Antibody variants against a bacterial PH domain-containing protein

The target is a bacterial PH domain-containing protein: MAIFTRAEKQTHIDTWKAALLAVASGAEFTIGTRRLRRADLPDIQNHLDWLDALPTKEDEAAGRGSPQFHELIPRRSS

The starting antibody Fv, with each chain numbered sequentially, is: VH: QITLKESGPTLVKPTQTLTLTCTFSGFSPSDADGWLSWIRQPPGKALEWLALIYYNDYKYNNPSLKSRLTVTKDTSKNQVVLTMTNMDPVDTATYYCARVDWNRILDYWGQGTLVTVSS VL: DIQMTQSPSSLSTSVGDRVTITCRASQGIDDYLAWYQQKPGKAPKLLIYEASKLHSGVASRFSGSGSGTDFTFTISSLQPEDVATYFCQQHNSKPFTFGQGTKLEIK

Here is the predicted structure of the unmutated complex.
Amino acid sequence: MAIFTRAEKQTHIDTWKAALLAVASGAEFTIGTRRLRRADLPDIQNHLDWLDALPTKEDEAAGRGSPQFHELIPRRSS
Amino acid sequence: QITLKESGPTLVKPTQTLTLTCTFSGFSPSDADGWLSWIRQPPGKALEWLALIYYNDYKYNNPSLKSRLTVTKDTSKNQVVLTMTNMDPVDTATYYCARVDWNRILDYWGQGTLVTVSS
Amino acid sequence: DIQMTQSPSSLSTSVGDRVTITCRASQGIDDYLAWYQQKPGKAPKLLIYEASKLHSGVASRFSGSGSGTDFTFTISSLQPEDVATYFCQQHNSKPFTFGQGTKLEIK
Repeated sequence: MAIFTRAEKQTHIDTWKAALLAVASGAEFTIGTRRLRRADLPDIQNHLDWLDALPTKEDEAAGRGSPQFHELIPRRSS
Repeated sequence: QITLKESGPTLVKPTQTLTLTCTFSGFSPSDADGWLSWIRQPPGKALEWLALIYYNDYKYNNPSLKSRLTVTKDTSKNQVVLTMTNMDPVDTATYYCARVDWNRILDYWGQGTLVTVSS
Repeated sequence: DIQMTQSPSSLSTSVGDRVTITCRASQGIDDYLAWYQQKPGKAPKLLIYEASKLHSGVASRFSGSGSGTDFTFTISSLQPEDVATYFCQQHNSKPFTFGQGTKLEIK
């Protein structure tokens, strides 16, 4: 089940992208109580990959409400 | 209240596969805050980091043990499982599971389980 | 892999004494060094991280310092309950590696 709206997901992505840019340039970045530094780069990238792959609440709602027509291939004949 | 506990066989014969289970509570490997790792300590020797499983199922296995290790998780049971193939007497150690935070420190540990590998 | 070298390997001293243990990394790790206490038959307990930060609930007689490759762990006044093995861990890069430990005894 999706835990973020599209807007919420984008806010998280923007925050972690800012962290990535900061720590890649040698600066520190703080998210809540987490102090992120250059050694955290691989884990920040891993977190961004996870966020990017998460479905949104809008994605789930659209999947339930918008069926596609599939009548173009009516059988598995040869 | 974070707790971890290791379970599995205490005696394994050489060449056999070891399967250890870490049962935990108070956090989840599927949450952004919950990473779980396996560490071992041969009697009288230094600790050795074995494997790490992230909240997103990404895994890191210590390269020195690369193809011997498999880590999986079962979020419905709050369990992480370590599988280690081709056991040898040098693998005799106390095996721990521990939580790893974003600062990559091991802030909560299980009590450990001694695994002896002998004929 | 970053190799961690601890000294001394064992230490015997008196209650009330100042204890100093050192840890050296084979390459720079900034301040990414943690110290653990392990009593016989028990799991390790985190004391210090980022070289000098006390973990929650840890007594103030424990302290740490250093950066780069050379790090020091100090107990300002040894207590009877401090008998344990102490070891460092670099938390800079995977695989995270540990010092071999220092066994601390009283007397």

All structures and changes in binding described here are computer predictions, not laboratory measurements.

What does Y to V at position 55 of the heavy chain do? Computed binding goes down. In the starting design, heavy Y55 hydrogen bonds to target H47 and rests against target W50. Valine has neither the ring nor the hydroxyl, which may explain the loss, though the variant's own position on the target is uncertain.

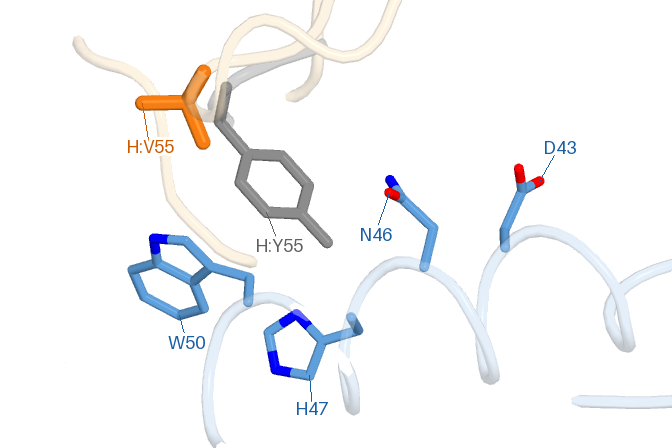
Heavy Y to V at position 55, laid onto the earlier pose, with the old side chain gray, the new one orange and target D43, N46, H47 and W50 blue. Throughout, dashed lines are the polar contacts of just the one model drawn; the description keeps to bonds found in a majority of the models.

How does W to L at heavy position 102 fare? It gives a poorer predicted binder. Heavy W102, in CDR-H3, lies against target W16, R34, D43, I44 and H47. The variant cannot be placed reliably, but leucine is probably too small to cover that surface.

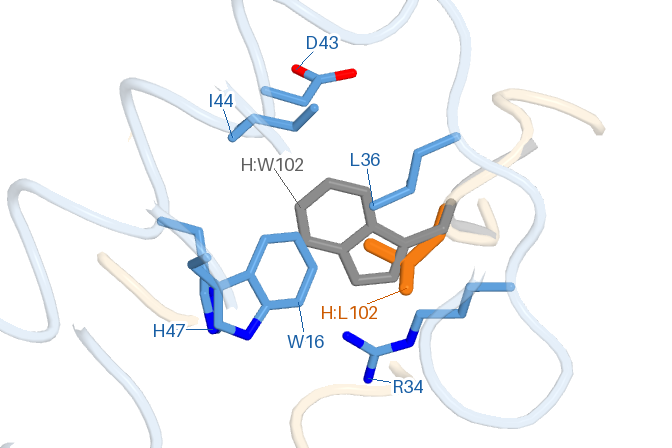
Heavy W to L at position 102, laid onto the earlier pose, among target W16, R34, L36, D43, I44 and H47.

What about K to R at light position 53? Computed binding stays about level, so the starting design remains the running best. Light K53 sits near target R35, one positive charge beside another, and arginine preserves that arrangement.

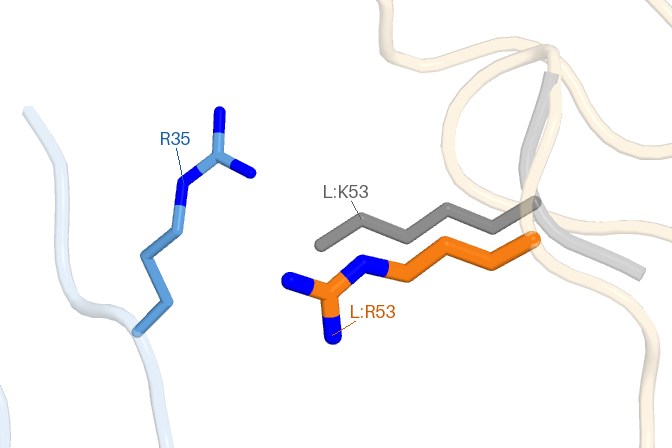
Light K to R at position 53, beside target R35.

What follows from R to M at heavy position 104? The mutation lowers computed binding. Heavy R104 touches target A39 and forms a salt bridge with target D40. Methionine is long but uncharged, so it may suit this acidic neighborhood less well. No dependable pose emerges to show its contacts.

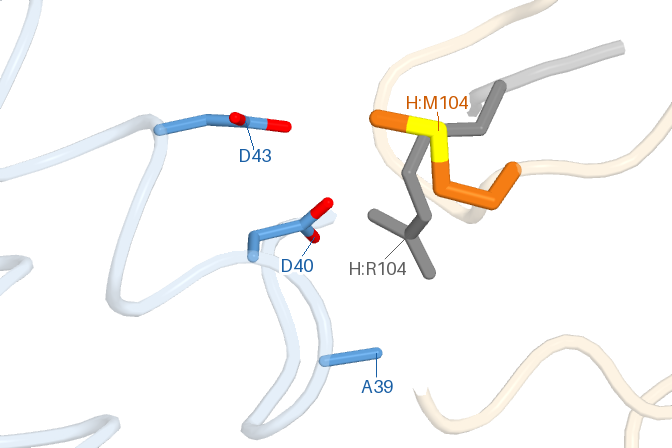
Heavy R to M at position 104, with target A39, D40 and D43.

What happens with W to G at heavy position 102? This variant is a poorer predicted binder than the start. Glycine removes the side chain that spans the target from W16 to H47, and the placement becomes uncertain. Together with the leucine result, this suggests that the site favors a broad ring.

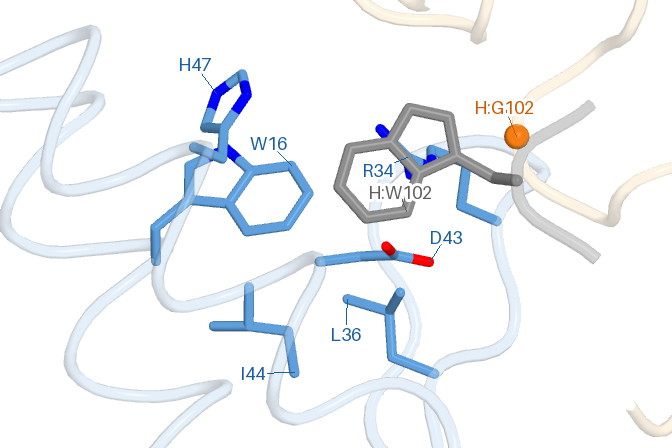
Heavy W to G at position 102, among target W16, R34, L36, D43, I44 and H47.

How does Y to N at heavy position 58 compare? Computed binding goes up sharply, and the variant becomes the running best. Where heavy Y58 only leans on target N46, the new asparagine in CDR-H2 hydrogen bonds to it. Amides can both donate and accept hydrogen bonds, so a compact amide is plausibly a better partner for this polar helix residue than a bulky ring.

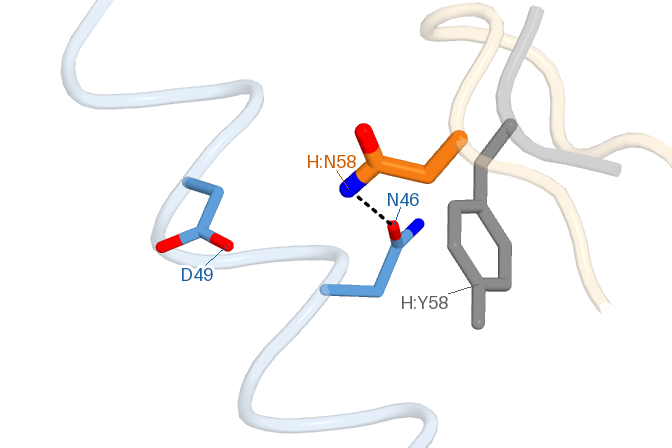
Heavy Y to N at position 58, near target N46 and D49.

With heavy N58 carried forward, what does K to M at light position 94 do? Computed binding goes down. Light K94 forms a salt bridge with target D43, which methionine merely grazes. Elsewhere, light Y32 gains a hydrogen bond to target D40, while heavy W102 loses a contact with target L36. Taking a polar partner from target D43 is the likely cost.

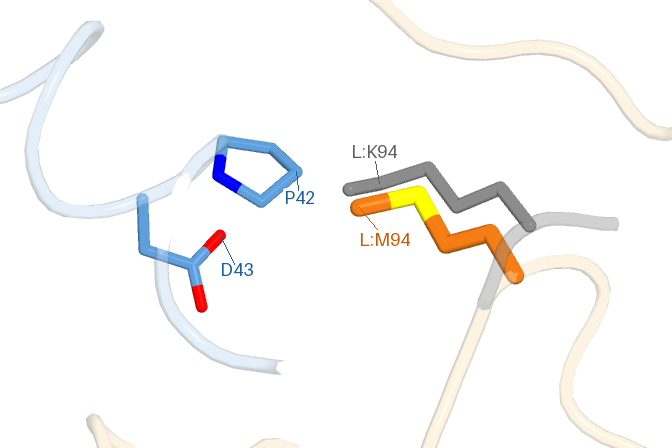
Light K to M at position 94, beside target P42 and D43.

How does W to L at heavy position 102 behave in this background? It makes a far poorer predicted binder. In the running best, the tryptophan meets target W16, R34, L36, D43 and H47, whereas leucine again leaves the pose unresolved. The gain at heavy position 58 apparently does not make the large ring dispensable.

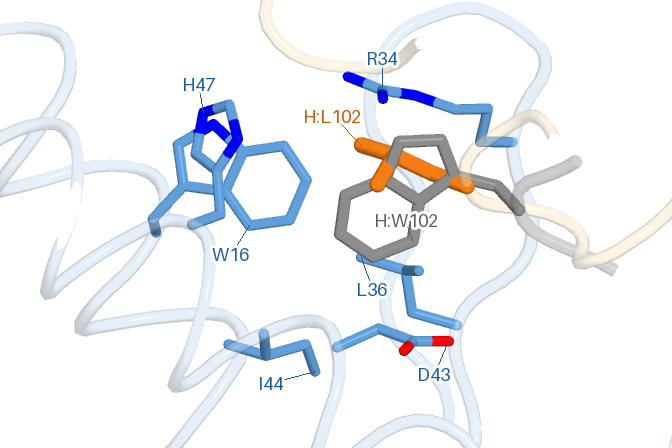
Heavy W to L at position 102, surrounded by target W16, R34, L36, D43, I44 and H47.

What is the effect of Y to R at heavy position 54? Computed binding falls steeply. Heavy Y54 hydrogen bonds to target D43 and packs against both it and target N46. Arginine could in principle pair with an aspartate, but no trustworthy pose results. The ring's shape and the placement of its hydroxyl may matter more here than opposite charge.

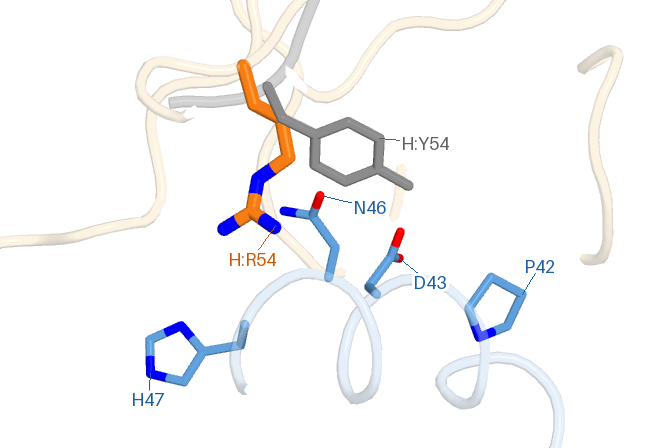
Heavy Y to R at position 54, laid onto the earlier pose, with target P42, D43, N46 and H47.

And Y to F at heavy position 54? The result is a much poorer predicted binder. Phenylalanine keeps the contact with target N46 but loses both the hydrogen bond and the packing with target D43. A salt bridge appears elsewhere, between light E50 and target R35. Since the side chains differ only by a hydroxyl, that group's bond to target D43 looks important.

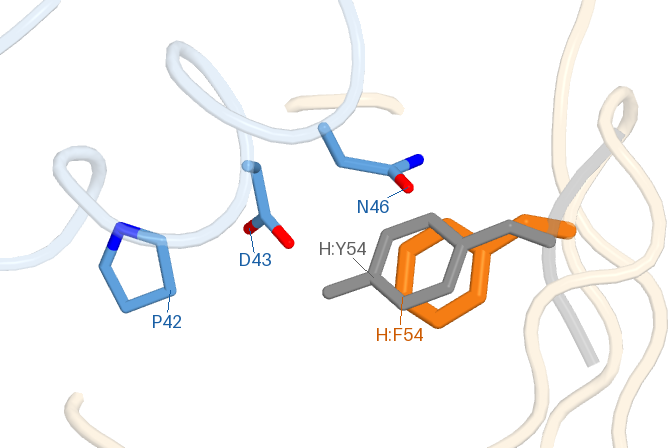
Heavy Y to F at position 54, with target P42, D43 and N46.

What comes of A to P at heavy position 32? Computed binding goes up, and the mutation joins heavy N58 in the running best. Alanine at this CDR-H1 position touches target W50, while proline reaches target H47 as well. Its ring probably fills the space beside these aromatic residues better, and it may also stiffen the loop.

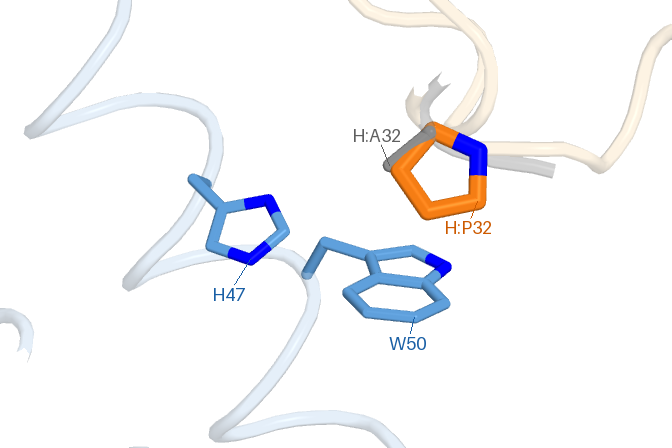
Heavy A to P at position 32, next to target H47 and W50.

How does N to D at heavy position 56 turn out? Computed binding drops a long way. Heavy N56 hydrogen bonds to the side chain and backbone of target N46, but aspartate retains only the packing against target W50. Heavy Y54 and N58 also lose their hold on target N46, and heavy W35 leaves target D43. New contacts, from heavy W102 to target I44 and from heavy N103 to the target backbone at T33 and R35, do not compensate. Replacing a hydrogen bond donor with a negative charge seems to disrupt the surrounding network.

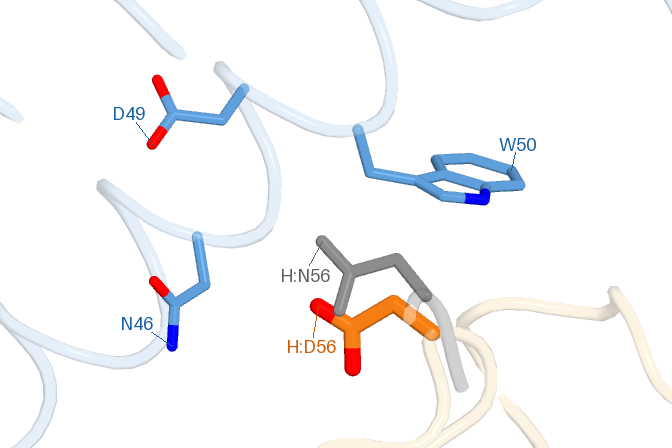
Heavy N to D at position 56, with target N46, D49 and W50.

What does E to R at light position 50 change? The variant is a far poorer predicted binder. Light E50 only brushes target R37, and the variant has no reliable pose, so direct contacts explain little. Repulsion is one possibility, since the mutation puts a positive charge near target R35 and R37.

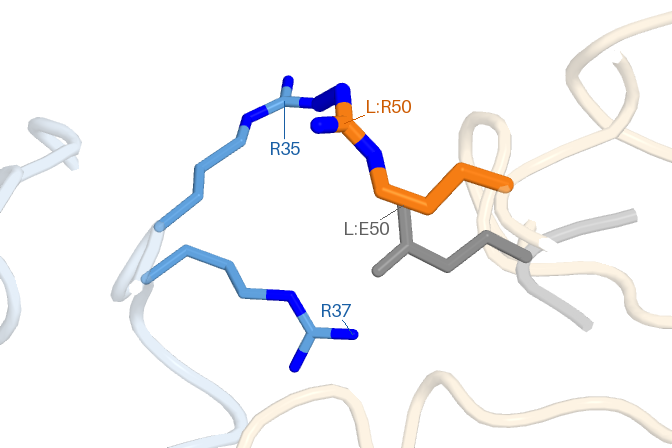
Light E to R at position 50, near target R35 and R37.

What about D to M at light position 31? It sends computed binding down sharply. The salt bridge from light D31 to target R37 gives way to methionine lying against target R35, and the antibody shifts. The backbone of light H91 gains a hydrogen bond to target R37, and light Y32 gains one to target E28, but light D30 also approaches that like charge. Heavy R104 and light Y32 lose target A39, and heavy N56 loses the backbone of target N46. The salt bridge may help hold the whole pose in place.

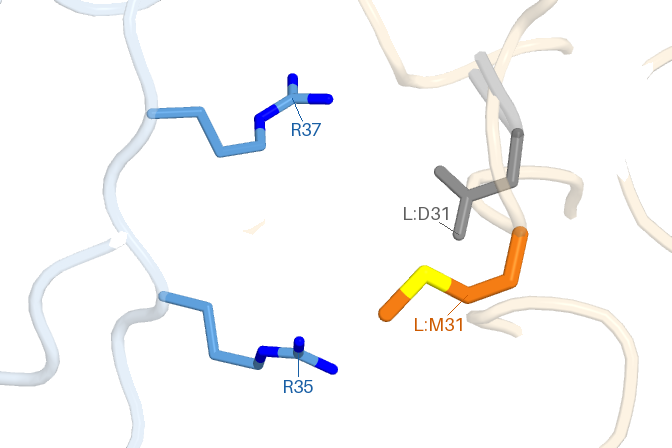
Light D to M at position 31, with target R35 and R37.

How does K to Y at light position 94 fare? It yields a better predicted binder and is carried forward with heavy P32 and N58. The lysine's salt bridge to target D43 becomes a hydrogen bond plus packing on the same residue. Meanwhile, heavy R104 trades its salt bridge with target D40 for a hydrogen bond to the backbone of target A39, and heavy N56 releases the backbone of target N46. Set beside methionine, tyrosine suggests that this CDR-L3 position benefits from a polar group that reaches target D43, charged or not.

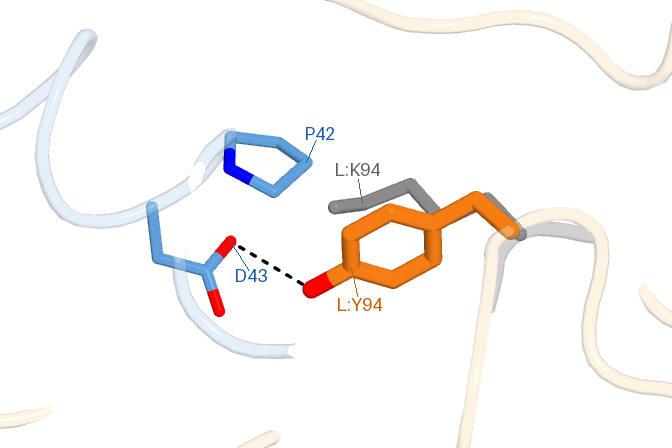
Light K to Y at position 94, beside target P42 and D43.

What happens with Y to W at light position 32? Computed binding goes down by a wide margin. Light Y32 hydrogen bonds to target R37 and lies against target R37 and A39. Tryptophan contacts target R35 and R37 without that bond, and the pose moves. Heavy Y55 gains packing on target H47 and heavy N103 bonds to the backbone of target T33, but heavy R104 nears the positive target R37. Heavy W35 also loses target D43, and heavy Y54 and N56 lose target N46. The larger ring, lacking a hydroxyl, probably cannot fit the original arrangement.

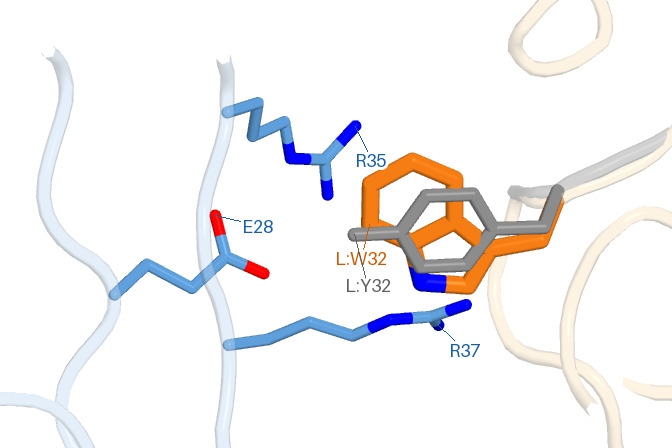
Light Y to W at position 32, with the old binder laid onto the new pose, near target E28, R35 and R37.

What does S to D at heavy position 30 do? Computed binding is essentially unchanged, and the running best keeps its serine. Either side chain makes only glancing contact with target W50, so this position seems to lie at the edge of the interface.

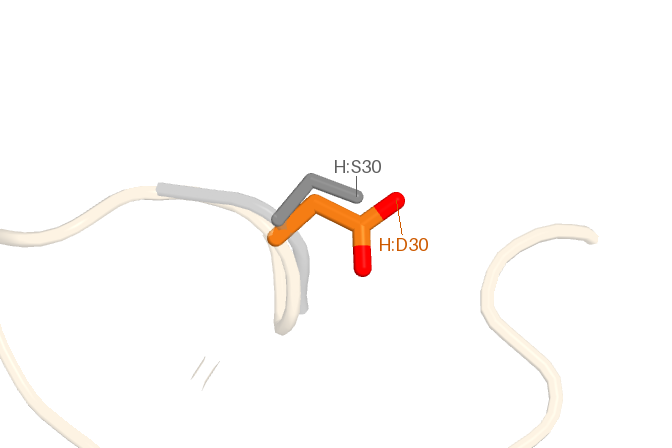
Heavy S to D at position 30, with no target residue close enough to be drawn.

The best design overall combines A to P at heavy position 32, Y to N at heavy position 58 and K to Y at light position 94. It is a far better predicted binder than the start, with a confidently modelled interface. Its sequence is: VH: QITLKESGPTLVKPTQTLTLTCTFSGFSPSDPDGWLSWIRQPPGKALEWLALIYYNDNKYNNPSLKSRLTVTKDTSKNQVVLTMTNMDPVDTATYYCARVDWNRILDYWGQGTLVTVSS VL: DIQMTQSPSSLSTSVGDRVTITCRASQGIDDYLAWYQQKPGKAPKLLIYEASKLHSGVASRFSGSGSGTDFTFTISSLQPEDVATYFCQQHNSYPFTFGQGTKLEIK

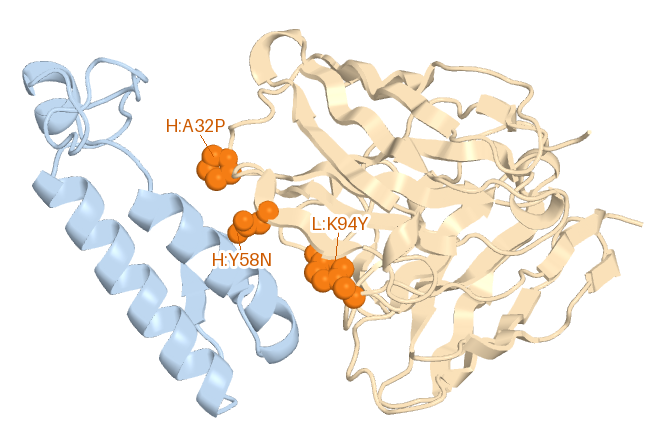
The whole final complex, with the target pale blue, the binder pale orange and the side chains that differ from the start as orange spheres.

Against this target, the predictions favor aromatic packing combined with well-placed hydrogen bonds. Heavy position 102 does best with tryptophan, spread over target W16, R34, L36, D43, I44 and H47, while heavy P32 and Y55 engage target H47 and W50. Target D43 draws tyrosine hydroxyls from heavy Y54 and light Y94, packing from heavy W35 and, in the final model, a salt bridge from heavy R104. Target N46 prefers neutral amides at heavy positions 56 and 58, with the latter also bonding to target D49.

Around the target's arginines, the predictions favor acids: heavy D33 pairs with target R34, and light D31 and E50 pair with target R37, which light Y32 also holds. They disfavor removing or reversing those light-chain charges, shrinking heavy W102 or Y55, enlarging light Y32, putting an acid at heavy position 56, and stripping the polar groups that surround target D43.